Client: How does a small protein grip a site that mixes exposed backbone groups and hydroxyls with greasy methionine and isoleucine side chains? My target is a bacterial PTS EIIB type-3 domain-containing protein.

Its sequence is: MEIKITLVCAGGMSTSILVQKMQKAATQFYPNDTIRIVASAESKFKKLADETDILLLGPQVMYMKKKIEEQYADKGFPIVVINSVDYGMINGEKILNEAIHLVRK

My starting minibinder, of 83 residues, is: GRKKEERLKKIAKEMIKLGEELIKKFPKYIDDGFVFKFGGEAVLLLGEKVLDRKKEFSELFKKIVEDEELKESAEKILKLINQ

A model of the two together, with the target as the first chain:
């Protein structure tokens, strides 16, 4: 199954580390799936919207959730804010597992 | 025990302090600021379970230490983590 996860954040070194940990967990626990994980600034997400099965928002950009929901209402992907404890712990495995669960319904 | 608990509280306070400084003063590192702030708050909540993530925090701190603007602040916290 191919699953395309986009993470929207504000920028920094920790975002790339989080994506790396999520990709490692994807390879380890979902070897029969094709899981693509990319990070983007909110201002650049429009280019990725048609290639997104679930949008994850870093907790620091949670204030944008309503705007993004309105802007991309016609796309149909879930929009979820990452739990702040998981974000602060860089818990890529848990974040990935929850995203996959939401995509699979 | 109590000695490990006091060390974790010290680490949490310094992480929150650095996180707030990054958010306020260093737009380039705003995501990193929130990681340190939320991570420090998670240390206070989860205690010893946060040590399962020691490697991830050290990795982030090492990258920040290489930035000349933040080197001194990051080195302080890295020393506390590596005691």
């Amino acid at each position: 199954m191919e699953i395309k996860i986009t993470l929207v954040c504000a920028g920094g070194m920790s975002t790339s580390i989080l994506v790396q940990k999520m990709q490692k967990a994807a390879t380890q626990f979902y070897p029969n799936d094709t899981i693509r994980i990319v990070a983007s600034a909110e201002s650049k997400f429009k280019k990725l919207a048609d290639e997104t099965d679930i949008l994850l928002l870093g907790p620091q950009v949670m204030y944008m959730k309503k705007k993004i929901e309105e802007q991309y209402a016609d796309k149909g992907f879930p929009i979820v804010v990452i739990n702040s404890v998981d974000y602060g712990m860089i818990n890529g495995e848990k974040i990935l597992n929850e995203a996959i669960h939401l995509v699979r319904k | 025990g109590r000695k490990k608990e006091e060390r974790l509280k010290k680490i949490a306070k310094e992480m929150i302090k650095l996180g707030e400084e990054l958010i306020k003063k260093f737009p380039k590192y705003i995501d990193d600021g929130f990681v340190f702030k939320f991570g420090g708050e998670a240390v206070l909540l989860l205690g010893e379970k946060v040590l399962d993530r020691k490697k991830e925090f050290s990795e982030l701190f090492k990258k920040i230490v290489e930035d000349e603007e933040l080197k001194e602040s990051a080195e302080k916290i890295l020393k506390l983590i590596n005691q």

Consultant: Polar groups need new partners when they lose water, while hydrocarbon needs a matching shape. All structures and outcomes here are computed predictions, not measurements. At the start, the binder's second helix sets Asp31 and Asp32 against the target's stretch from Cys9 to Thr15, with Val35 beside target Tyr87. Its third helix covers target Met13, Ile17, Met89 and Ile90. Each mutant is made from, and compared with, the best design so far, called the reference.

Client: What happens with p.Val35Phe and p.Arg53Lys together?

Consultant: Predicted affinity falls. In the reference, binder Val35 nestles among target Ser14, Tyr87, Gly88 and Ile90, while binder Arg53 rests on target Met89 and hydrogen-bonds to Asn91. The mutant has no reliable placement. The phenyl ring may be too bulky, but this pair cannot separate the two substitutions.

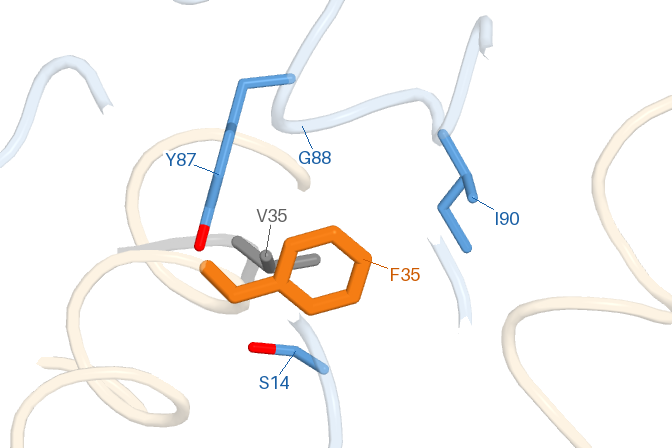
The p.Val35Phe substitution, with the old side chain gray, the new one orange, and target Ser14, Tyr87, Gly88 and Ile90 blue. These views use one predicted model apiece and draw its polar contacts as dashes; the discussion ignores those that don't recur across predictions.

Client: And p.Ile30Arg, in the second helix?

Consultant: Predicted affinity is essentially unchanged, so the reference stays. Binder Ile30 only grazes target Ala10 and Gly11, and arginine finds no lasting partner. Some contacts disappear elsewhere, including the backbone hydrogen bond between binder Asp31 and target Gly11, at no evident cost.

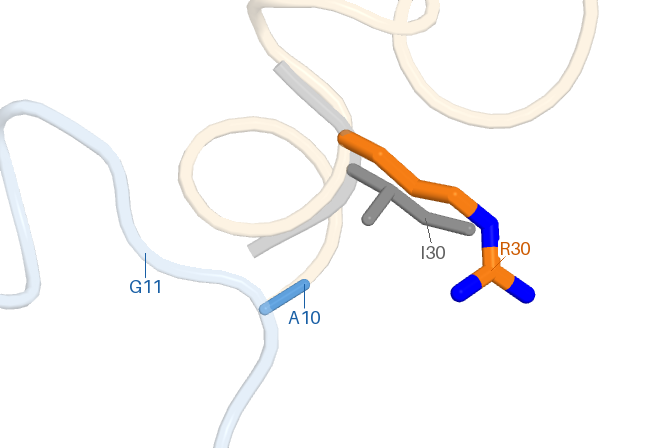
The p.Ile30Arg substitution beside target Ala10 and Gly11.

Client: What about p.Pro27Glu with p.Ile64Glu?

Consultant: That mutant is a poorer predicted binder. Binder Pro27, in a loop, has no persistent target contact, and Ile64, in the third helix, just brushes target Met13. These contacts do not explain why the pose becomes uncertain; the substitutions may disturb the binder's own fold.

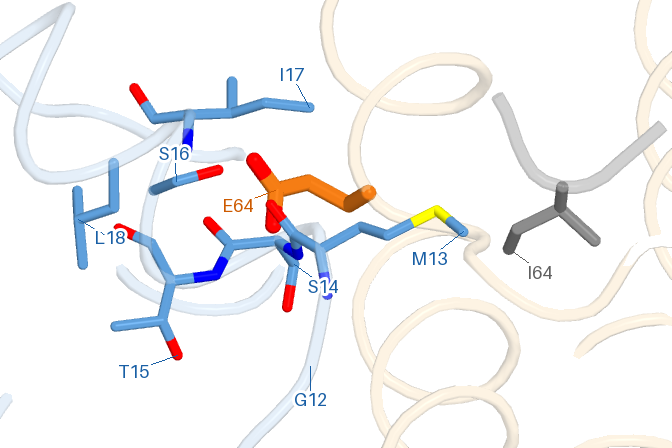
The p.Ile64Glu substitution overlaid on the earlier pose, with target residues Gly12 through Leu18.

Client: How does p.Phe57Trp fare?

Consultant: The predicted effect is positive, and this mutant becomes the reference. Binder Phe57, in the third helix, hardly reaches target Gly88. Tryptophan hydrogen-bonds to that residue's backbone and leans on target Ile90. Its indole NH offers a donor that phenylalanine lacks, which plausibly helps outweigh the lost hydrogen bond from binder Arg53 to target Asn91.

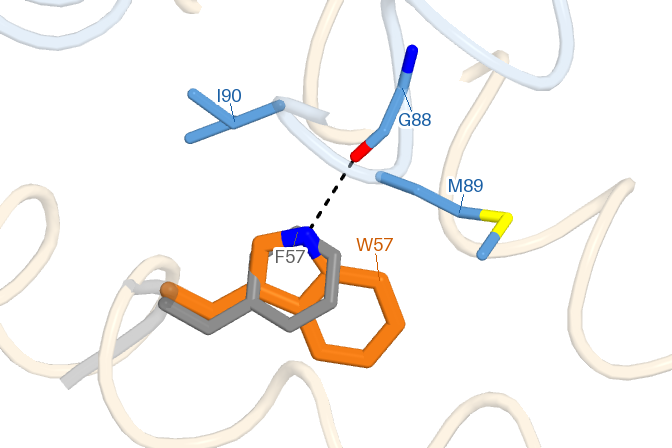
The p.Phe57Trp substitution with target Gly88, Met89 and Ile90.

Client: What comes of combining p.Asp31His, p.Val35His and p.Gly39Ser?

Consultant: Predicted affinity falls sharply. Binder Asp31 normally hydrogen-bonds to the target backbone at Ala10 and Gly11, and to Thr15 and Gln60. The mutant replaces that carboxylate, puts a polar ring in the valine's niche, and adds a side chain near target Gly88. No dependable pose emerges, and any of these changes could contribute.

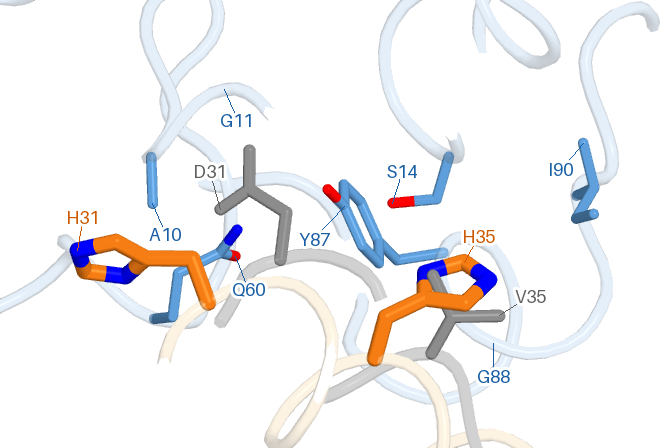
The p.Asp31His and p.Val35His substitutions amid target Ala10, Gly11, Ser14, Gln60, Tyr87, Gly88 and Ile90.

Client: And p.Asp31Ser alone?

Consultant: It gives a far poorer predicted binder. The pose shifts, and the aspartate's hydrogen-bond network gives way to a serine that merely skims target Lys21. This isolates binder position 31. Backbone NH groups in a loop make a good nest for an anion, and serine probably lacks both the charge and the reach to fill it.

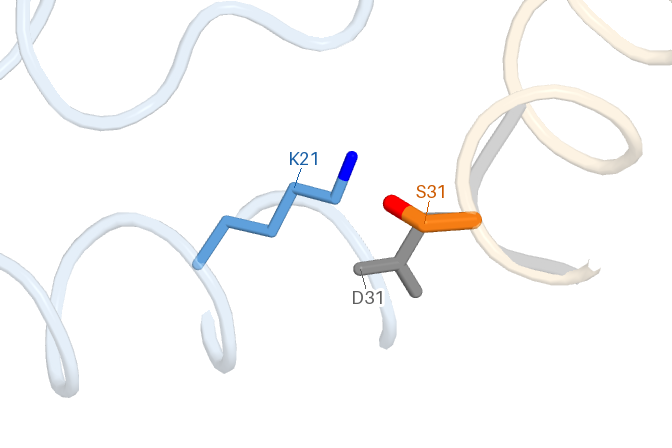
The p.Asp31Ser substitution near target Lys21, with the old binder overlaid on the new pose.

Client: What do p.Lys28Leu, p.Asp31Asn and p.Arg53Gln do?

Consultant: Their predicted effect is strongly negative. In the reference, binder Lys28 lightly touches target Gly11 and Gly12 from a loop, and Arg53 hydrogen-bonds to the backbone of target Met89. The mutant cannot be placed with confidence. Asparagine keeps aspartate's size without its charge, so the result fits a need for an anion, though the accompanying substitutions cloud that inference.

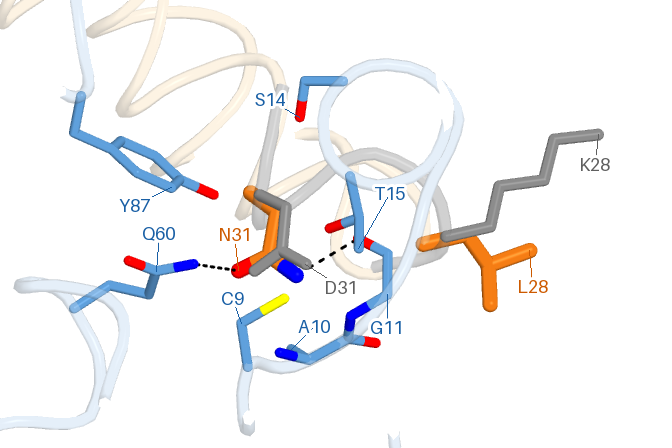
The p.Asp31Asn and p.Lys28Leu substitutions with target Cys9, Ala10, Gly11, Ser14, Thr15, Gln60 and Tyr87.

Client: How about p.Asp32Lys plus p.Leu60Phe?

Consultant: The predicted effect is roughly neutral, and the reference stands. Binder Asp32 hydrogen-bonds to target Ser14 and the backbone of Met13, while Leu60 lies against target Met13, Ser14 and Ile17. In the mutant, lysine has no regular partner and phenylalanine meets target Met89. Because the binder sits differently, this does not show that the original arrangement tolerates either substitution.

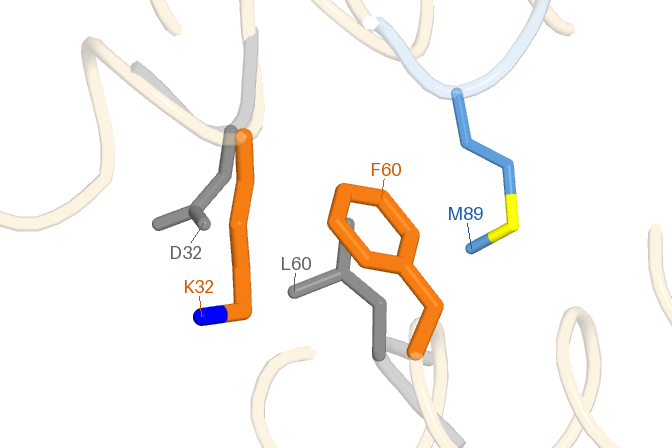
The p.Leu60Phe and p.Asp32Lys substitutions with target Met89, the old binder overlaid on the new pose.

Client: What follows from p.Val35Gly, p.Glu59Asp and p.Leu60Ala?

Consultant: Predicted affinity falls steeply. All three shorten binder side chains that touch the target: Val35 and Leu60 supply nonpolar packing, and Glu59 contacts target Ile17 and forms a salt bridge with Lys21. No trustworthy pose remains. Lost packing is a likely cause, and glycine may also loosen the second helix.

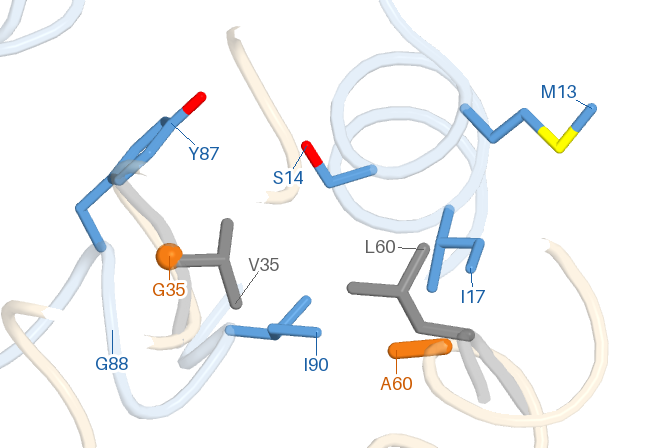
The p.Val35Gly and p.Leu60Ala substitutions overlaid on the earlier pose, with target Met13, Ser14, Ile17, Tyr87, Gly88 and Ile90.

Client: And p.Ile30Leu, p.Arg53Ala and p.Ile64Leu?

Consultant: This is a better predicted binder, and all three join Trp57 in the reference. Binder Leu30 now settles against target Ala10 and Gln60. Ala53 still touches target Met89 without arginine's hydrogen bond, and Leu64 has no stable target contact.

Elsewhere, binder Phe34 gains contact with target Pro59 and Tyr87, and binder Glu56 forms a salt bridge with target Lys21, while Asp31 and Asp32 give up some backbone bonding. The helices may simply seat better, but no single substitution can take the credit.

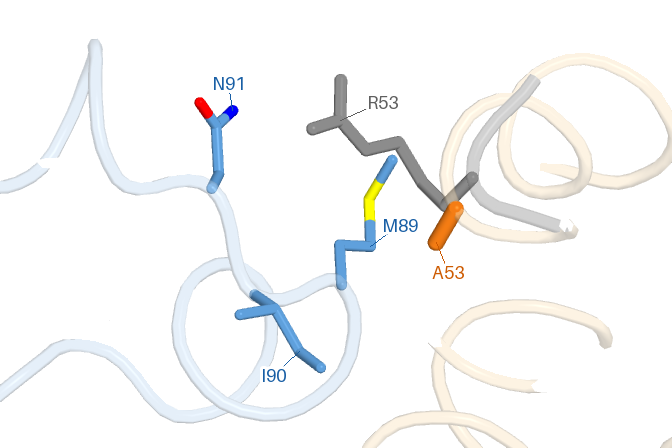
The p.Arg53Ala substitution beside target Met89, Ile90 and Asn91.

Client: What is the result of p.Ala53Lys with p.Trp57Ala?

Consultant: The predicted effect is large and negative. Alanine at binder position 57 cannot make the indole's hydrogen bond to target Gly88, and lysine puts a long, charged chain where Ala53 meets target Met89. Either could matter, but the modelled placement is too uncertain to show new contacts.

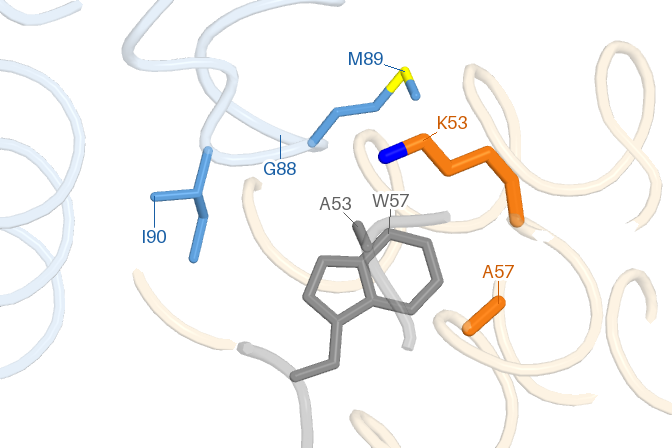
The p.Trp57Ala and p.Ala53Lys substitutions overlaid on the earlier pose, with target Gly88, Met89 and Ile90.

Client: What does p.Val35Phe do by itself?

Consultant: Predicted affinity falls a long way. Valine's fit among target Ser14, Tyr87, Gly88 and Ile90 is replaced by no convincing pose at all. Here the substitution is isolated, and since both side chains are hydrophobic, the likely problem is size: the niche seems too tight for a phenyl ring.

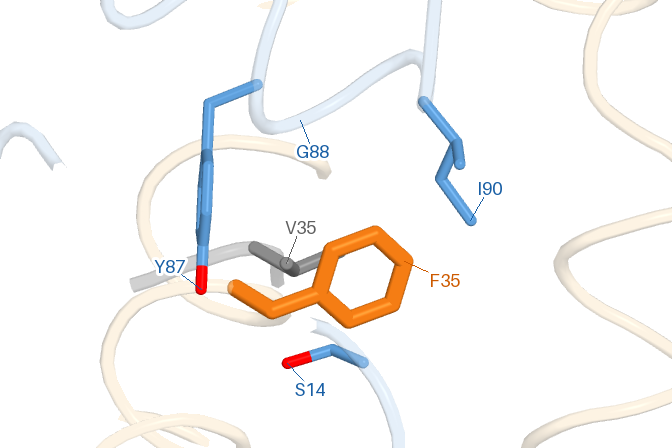
The p.Val35Phe substitution among target Ser14, Tyr87, Gly88 and Ile90.

Client: How do p.Val50Ala and p.Leu60Ile fare?

Consultant: Predicted affinity rises greatly, and both enter the reference. In the binder's third helix, Ala50 only brushes target Met89, which valine presses against, while Ile60 meets the same target residues as leucine: Met13, Ser14 and Ile17. The contacts do not explain so large a gain. Less bulk at 50 or different branching at 60 may refine the fit.

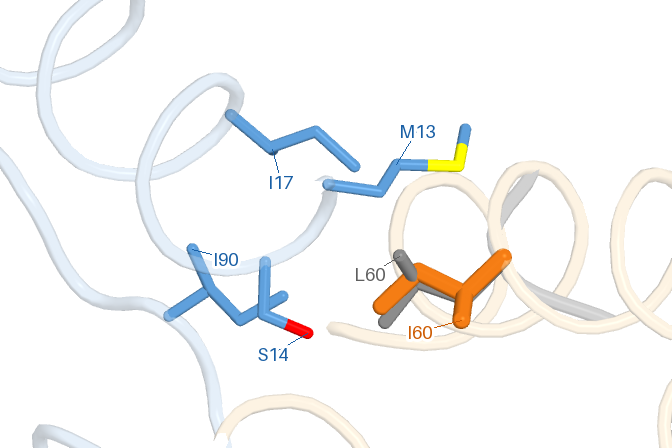
The p.Leu60Ile substitution with target Met13, Ser14, Ile17 and Ile90.

Client: What about p.Ala53Lys paired with p.Trp57Lys?

Consultant: The mutant is a much poorer predicted binder. Binder Lys57 still hydrogen-bonds to the backbone of target Gly88, but Lys53 loses alanine's contact with target Met89, which binder Ala50 now meets. Binder Val35 also parts from target Gly88, and Glu56 from target Ile17. Keeping that hydrogen bond is evidently not enough; the missing ring or the added charges may be responsible.

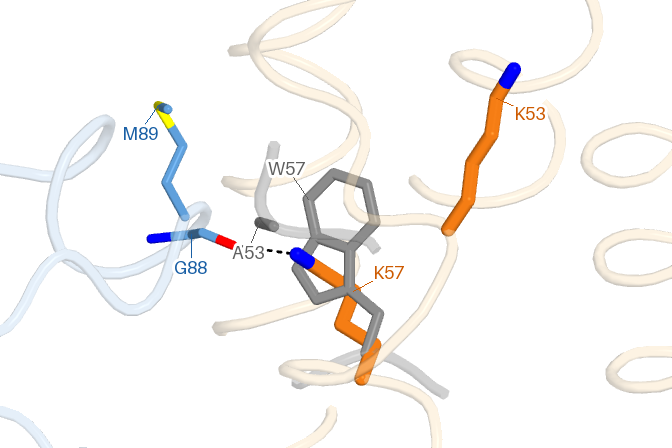
The p.Trp57Lys and p.Ala53Lys substitutions beside target Gly88 and Met89.

Client: And p.Asp31Ser, p.Val35His and p.Phe38Leu together?

Consultant: Their predicted effect is heavily negative. Binder Ser31 keeps hydrogen bonds to target Gly11 and Thr15 but lacks those to Ala10 and Gln60. Binder His35 adds hydrogen bonds to target Ser14 and the Tyr87 backbone. Leu38 retains target Pro59 and Ser84 and reaches Tyr87, which binder Phe34 loses. The new polar contacts apparently cannot make up for what is removed, probably the carboxylate above all, given its effect alone.

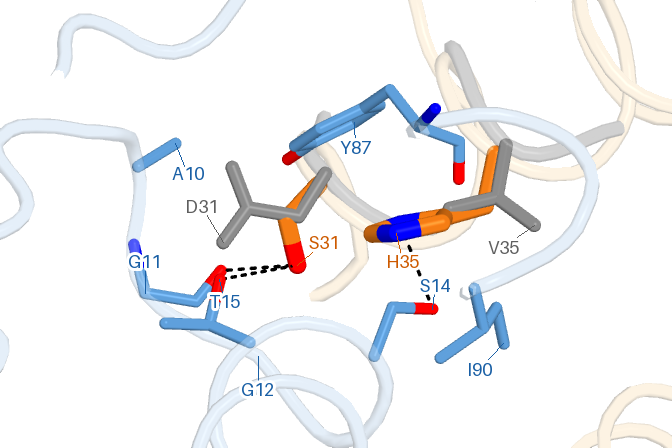
The p.Asp31Ser and p.Val35His substitutions with target Ala10, Gly11, Gly12, Ser14, Thr15, Tyr87 and Ile90.

Client: What happens with p.Gly39Gln and p.Ile60His?

Consultant: Predicted affinity falls drastically, leaving the reference as it is. Binder Gly39 lies close to target Gly88, where glutamine may not fit, and histidine brings a polar ring to the largely greasy patch at target Met13 and Ile17 that Ile60 covers. With no well-defined pose, both explanations remain tentative.

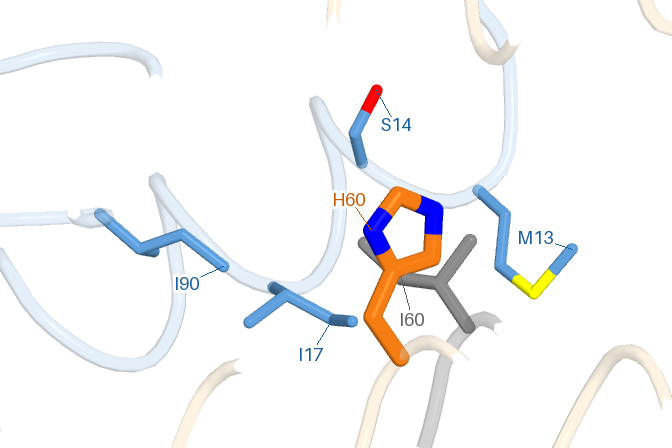
The p.Ile60His substitution with target Met13, Ser14, Ile17 and Ile90.

Client: Which design comes out best overall?

Consultant: The one carrying p.Ile30Leu, p.Val50Ala, p.Arg53Ala, p.Phe57Trp, p.Leu60Ile and p.Ile64Leu. It is a far better predicted binder than the start, with a confidently modelled interface.

Its sequence is: GRKKEERLKKIAKEMIKLGEELIKKFPKYLDDGFVFKFGGEAVLLLGEKALDAKKEWSEIFKKLVEDEELKESAEKILKLINQ

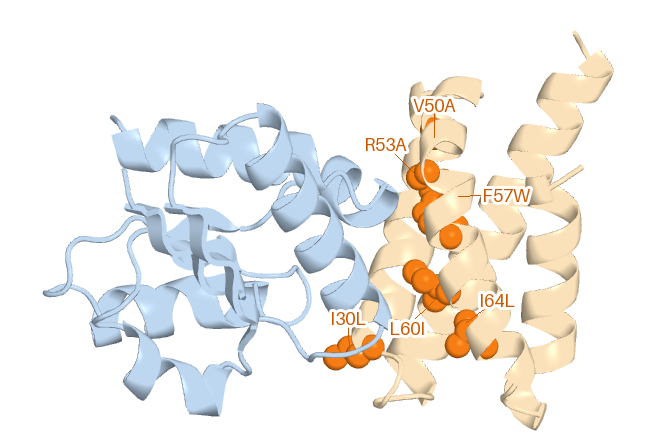
The whole final complex, with the target pale blue, the binder pale orange, and side chains that differ from the start as orange spheres.

Client: So what does this target want from a binder?

Consultant: The predictions favor aspartate at binder position 31, facing the target's Ala10 and Gly11 backbone, Thr15 and Gln60. They also favor compact, nonpolar valine at 35, and tryptophan at 57 to reach the backbone of target Gly88. Single substitutions support each of these choices.

Evidence from combinations favors leucine at 30, alanines at 50 and 53 near target Met89, and isoleucine at 60 against target Met13 and Ile17. The modelled interface also uses binder Phe34 and Phe38 around target Pro59, Asp32 at target Ser14, and Glu56 opposite target Lys21, though none is tested alone.

The predictions argue against removing the carboxylate at 31 or putting a bulky ring at 35. Less directly, they discourage lysine at 53, losing the indole at 57, enlarging Gly39, and stripping nonpolar bulk from 35 and 60.